Side-chain recognition between a nanobody and a bacterial DUF4440 protein

The target was a bacterial DUF4440 domain-containing protein, with this sequence: MNSSFEHALAHHLDTIRRKDIKAFCDTLIQDERLTLILPNGTLMQGYDAIAEFHQHWFADPDWSMTLEQLSTTQTAEMANALFSVVYDDLDPDGKPYRLRYFLSLTFVLEDEQWRLLLDQNTMLPDHSG

The binder was a nanobody (VHH), which began as: QVQLQESGGGLVQPGGSLRLSCAASGSTFSGLYFGWYRQDPGKGRELVALILIGGNTQYAGSVKGRFTISRDNAKNTVYLEMSSLKPEDTAVYYCNALDIEKSMRPKEFWGQGTQVTVSS

Residues are numbered sequentially along each chain, without an antibody numbering scheme. The site on the target combined a helical stretch bearing D48, A49, E52, F53, H56 and W57, strand residues including M44, Q45, Y87, D89 and Y97, and loop residues including P39, N40, D60, D62 and P92. The binder met it mainly through CDR2 and CDR3.

All structures and effects described here came from computational prediction, not measurement. Each variant was made from the working design, the best one so far, and its edits were carried forward only where stated.

The first edit, P106K, replaced a CDR3 proline that rested against target N40. In this variant, the binder's predicted hold on the target was much weaker. No reliable pose emerged. Proline restricts the backbone, so its loss may have loosened the loop.

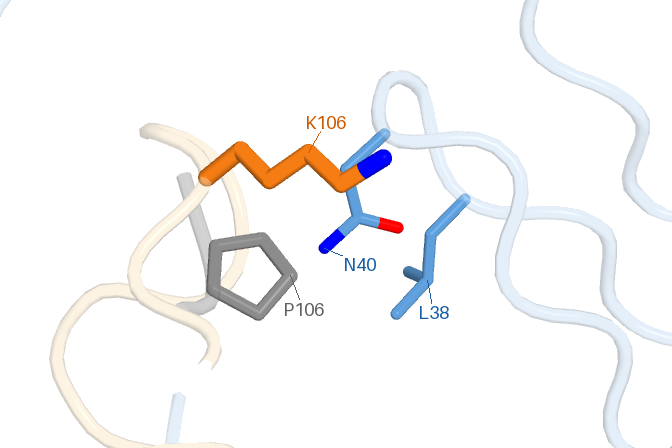
P106K near target L38 and N40, with the old side chain in gray, the new one in orange and target residues in blue. Dashes in these pictures mark polar contacts in a single prediction; the text counts only contacts that most of the models share.

L98V shortened a CDR3 leucine that only grazed target T42 and M44. Against the working design, predicted binding was far weaker, and the complex could not be modelled with confidence. Such light contacts do not explain the loss; the leucine may have supported the loop itself.

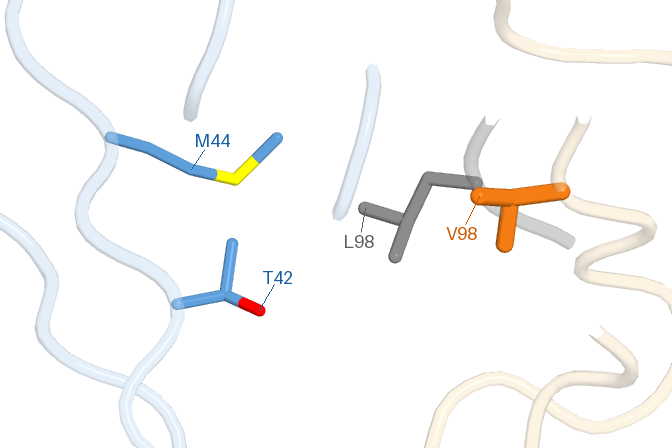
L98V near target T42 and M44.

Q58E and I100Y were made together. In CDR2, Q58 had hydrogen-bonded to the backbone of target Q45; in CDR3, I100 had lain against target F53 and H56, with a backbone hydrogen bond to the latter. Modelled with the target, the variant seemed a much weaker binder and had no dependable pose. Either added charge near an acidic surface or a bulky ring could have been responsible.

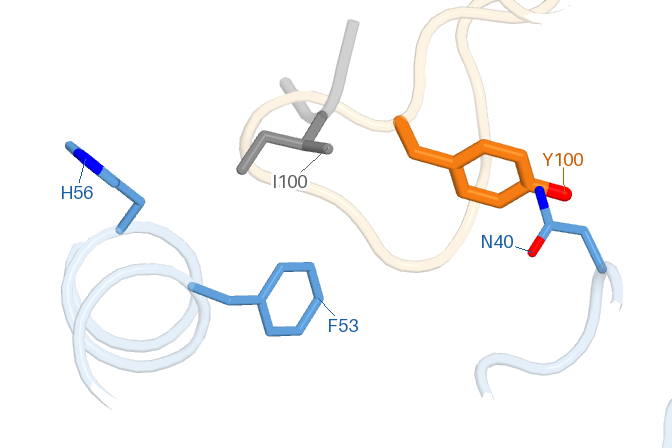
I100Y near target N40, F53 and H56.

I100V trimmed the same isoleucine, while E101P replaced its CDR3 neighbour, which touched target P92. The predicted hold was much weaker, and the binder's placement uncertain. Valine offers less nonpolar surface and proline constrains the backbone, but their effects could not be separated.

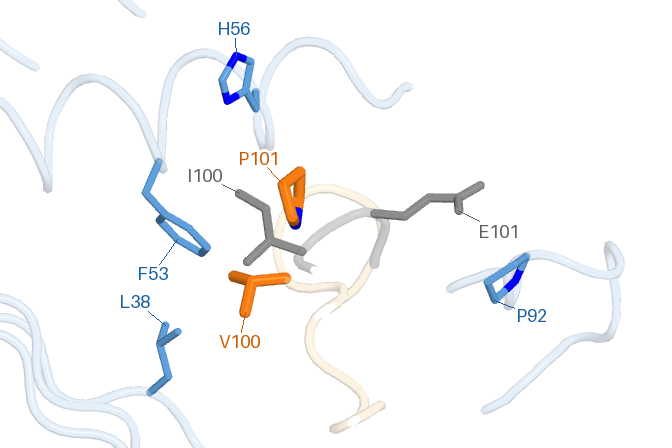
I100V and E101P near target F53, H56 and P92.

M104L and P106L introduced two leucines into CDR3. M104 had nestled among target P39, F53, W57 and Y87, and P106 against target N40. Compared with the working design, predicted binding was weaker. L104 kept the aromatic partners but lost P39, while L106 touched L38 as well as N40. Flexible methionine may fit this pocket better than branched leucine, although losing the proline could also account for the result.

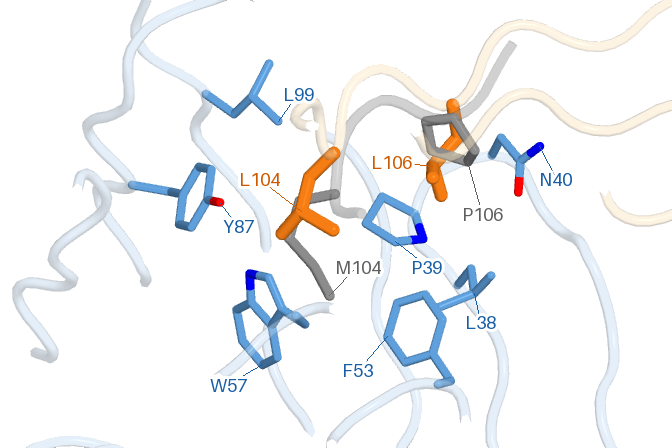
M104L and P106L among target L38, P39, N40, F53, W57 and Y87.

E101L changed only the glutamate beside target P92. The modelled variant appeared to bind far more weakly, with no trustworthy pose. That contact offers little explanation, though a charged side chain may suit a position partly open to water.

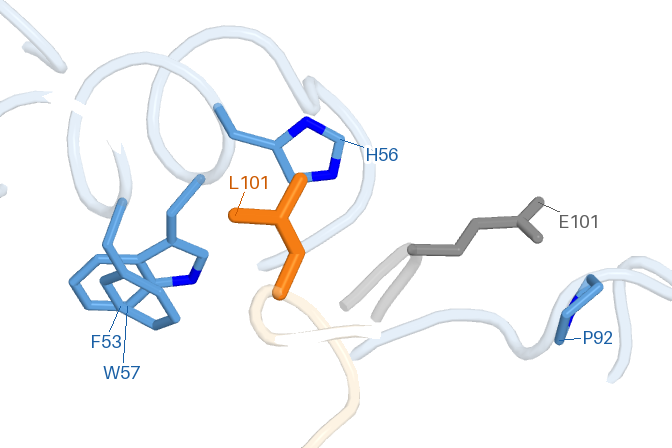
E101L, laid onto the earlier design's pose, near target H56, W57 and P92.

P106Q put a polar amide in place of the proline next to target N40. The predicted hold was much weaker, and no convincing complex formed. Like lysine, glutamine probably supplied neither backbone restraint nor compensating nonpolar contact.

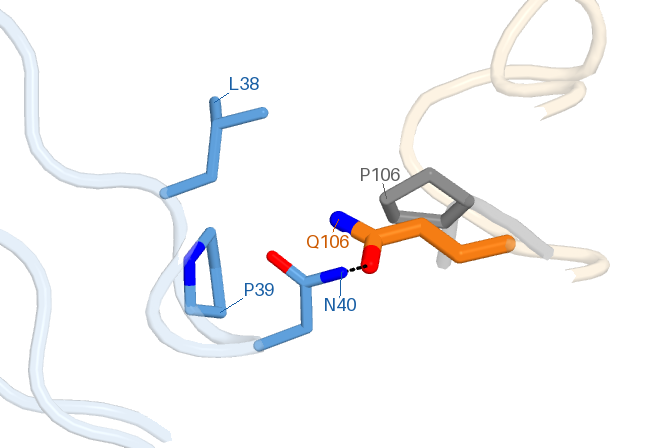
P106Q near target L38, P39 and N40.

L98F enlarged the leucine that brushed target T42 and M44, and E101P again replaced the glutamate at target P92. Relative to the working design, predicted binding was weaker. The pose was too uncertain to show whether either edit was to blame alone.

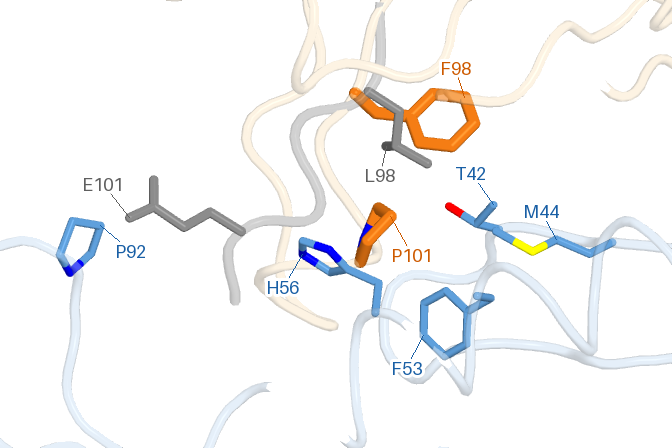
L98F and E101P, laid onto the earlier design's pose, near target T42, M44 and P92.

L52Y altered a CDR2 leucine lying against target A49 and E52, and R105K a CDR3 arginine against target Y97. In the model, this variant seemed no different as a binder. The tyrosine kept A49 and exchanged E52 for M44, while the lysine still met Y97. Comparable packing probably replaced what was lost, though opposing effects could have cancelled.

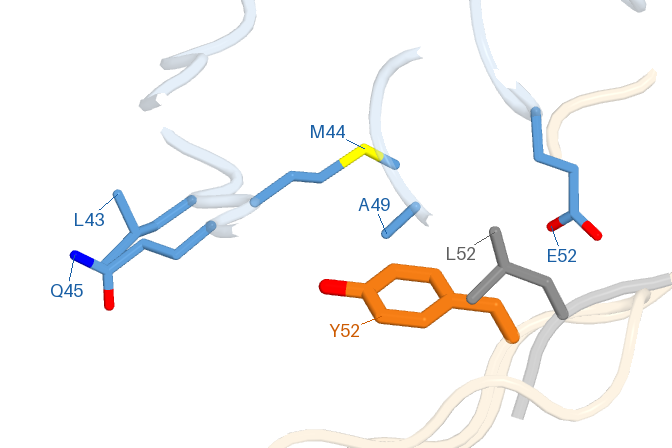
L52Y near target M44, A49 and E52.

I100T placed a smaller, more polar residue where isoleucine had met target F53 and H56. The predicted hold was weaker. The threonine made no lasting contact with the target, suggesting that this aromatic surface needed isoleucine's reach and nonpolar character.

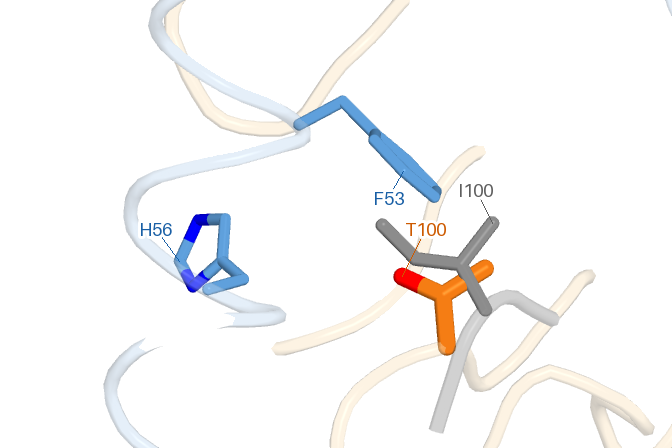
I100T near target F53 and H56.

K102E was combined with P106Q, which again removed the proline at target N40. In CDR3, K102 had formed salt bridges with target D60, D62 and D89, touched D91 and hydrogen-bonded to the backbone of L90. Against the working design, predicted binding was far weaker, with no reliable pose. Glutamate should be repelled by those aspartates, but P106Q alone had already caused a large loss.

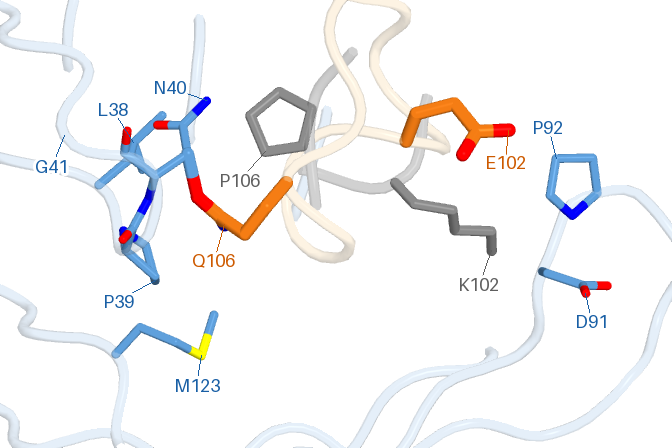
K102E and P106Q near target L38, N40, D91 and P92.

P106F substituted an aromatic ring for the proline at target N40. The modelled variant seemed a weaker binder. Yet the phenylalanine reached target L38 and P39 as well as N40, and binder I53 gained contact with target H56. Nonpolar packing may have partly offset the lost backbone restraint, since lysine and glutamine had fared worse.

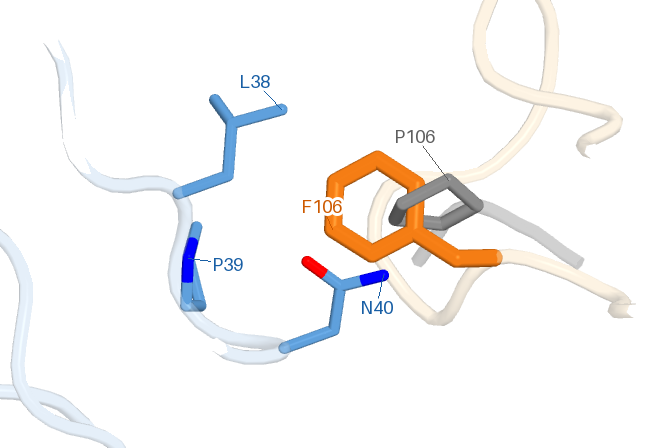
P106F near target L38, P39 and N40.

N56V and S103A each removed a polar group. In CDR2, N56 had touched target D48 and hydrogen-bonded to E52; in CDR3, S103 had sat against target F53 and W57. The predicted hold was much stronger, and both edits entered the working design. V56 touched D48 and E52 without the hydrogen bond, while A103 kept both aromatic partners. Alanine may have avoided the cost of burying a hydroxyl, but this variant alone could not apportion the gain.

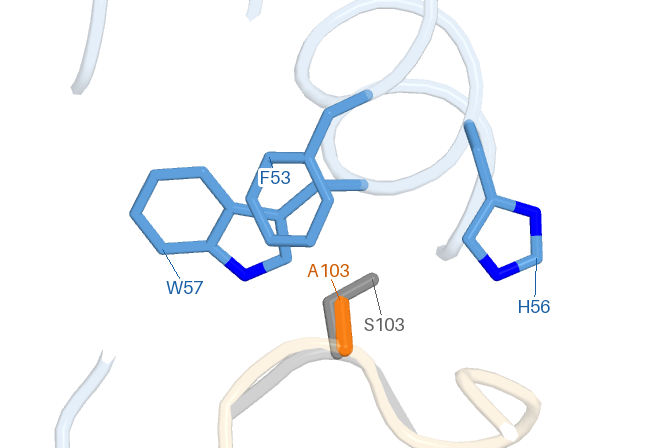
S103A near target F53, H56 and W57.

Q58T shortened the glutamine bonded to the backbone of target Q45. Compared with the working design, predicted binding was stronger, and the edit was kept. Threonine preserved the hydrogen bond, and binder L50 now met target M44. The shorter side chain may have let CDR2 settle closer to the strand.

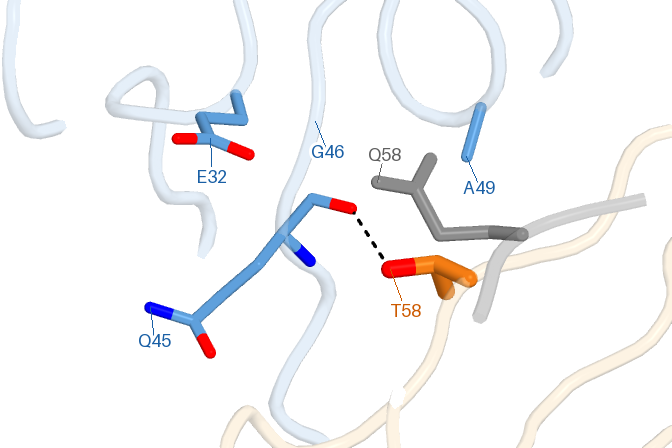
Q58T near target Q45, G46 and A49.

I53A cut back a CDR2 isoleucine that by then only skimmed target E52. The modelled variant seemed about equivalent as a binder. Alanine made similarly faint contact, so the larger side chain had probably contributed little.

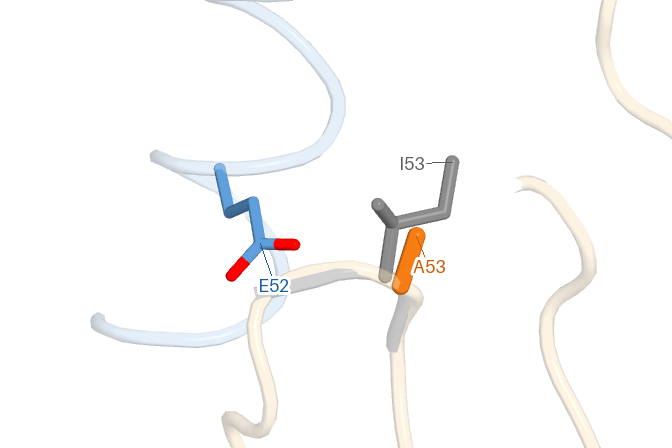
I53A near target E52.

K102R and R105Y changed both basic residues of CDR3. K102 had engaged target D60, D62, D89, P92 and the backbone of L90, while R105 lay against target Y97 and L99. The predicted hold was weaker. R102 lost the salt bridges and hydrogen bond and rested on Y97, while Y105 met L99 and M123. Arginine's broader head may not have fitted the acidic cluster, though the tyrosine could have contributed.

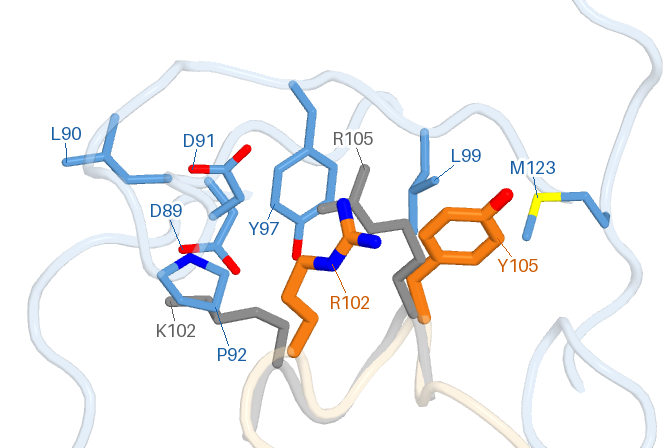
K102R and R105Y near target D89, L90, Y97, L99 and M123.

T28N altered a CDR1 threonine with no persistent target contact. Against the working design, predicted binding was about the same. Asparagine likewise stayed clear of the target, which probably explains the indifference.

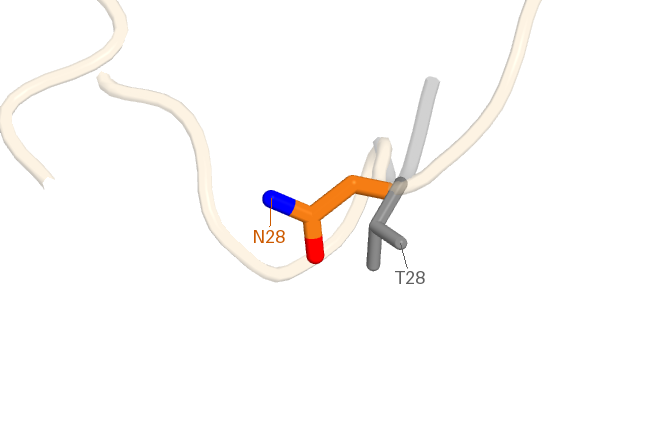
T28N, with no target residue close enough to be drawn.

V56N restored asparagine where valine lay against target D48, A49 and E52. The modelled variant seemed a stronger binder and became the working design. N56 kept D48 and A49 and regained its hydrogen bond to E52, while binder L47 and T58 gained contacts with target L43 and M44, respectively. An amide donor plausibly suited this acidic helix better than valine. The reversal also pointed to S103A as the source of the earlier gain, although Q58T had since changed the background.

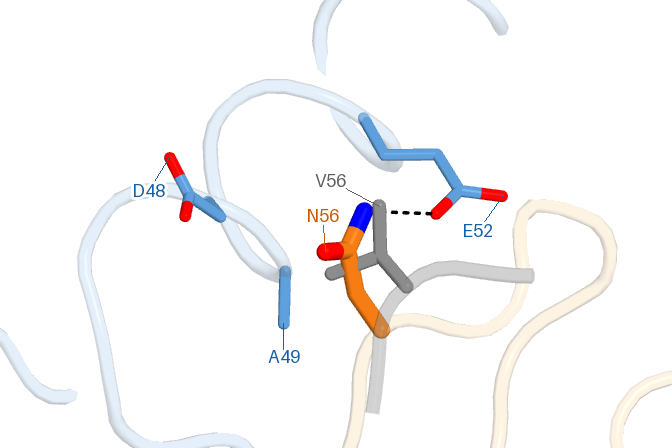
V56N near target D48, A49 and E52.

The best design overall carried only Q58T and S103A. It had a confidently modelled interface and was predicted to bind far more strongly than the start. Its sequence was: QVQLQESGGGLVQPGGSLRLSCAASGSTFSGLYFGWYRQDPGKGRELVALILIGGNTTYAGSVKGRFTISRDNAKNTVYLEMSSLKPEDTAVYYCNALDIEKAMRPKEFWGQGTQVTVSS

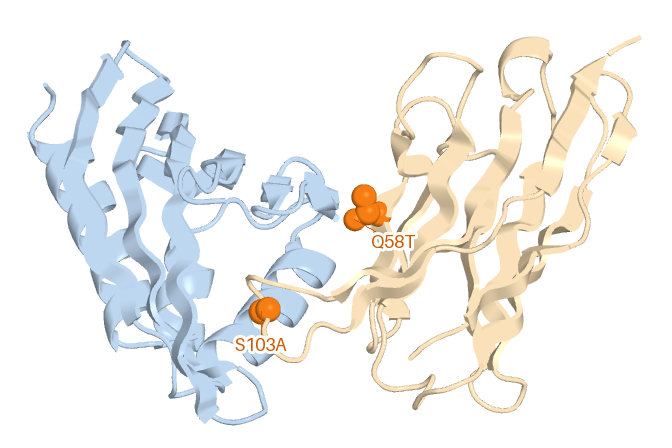
The whole final complex, with the target in pale blue, the binder in pale orange and the side chains changed by Q58T and S103A as orange spheres.

Against this target, the predictions favored a CDR3 that presented nonpolar side chains to the aromatic patch: isoleucine at binder position 100 for target F53 and H56, small alanine at 103 for F53 and W57, and probably methionine at 104 for P39, W57 and Y87. Lysine at 102 appeared to suit target D60, D62 and D89, although it was never changed alone. In CDR2, the predictions favored compact hydrogen-bonding residues, with asparagine at 56 for target E52 and threonine at 58 for the backbone of target Q45.

Binder positions 28 and 53, and perhaps 52 and 105, tolerated some change. The predictions argued against shortening L98, making I100 polar, putting leucine in place of E101 or replacing P106, especially with a polar residue. Even lightly touching CDR3 residues mattered, possibly because they held the loop in shape.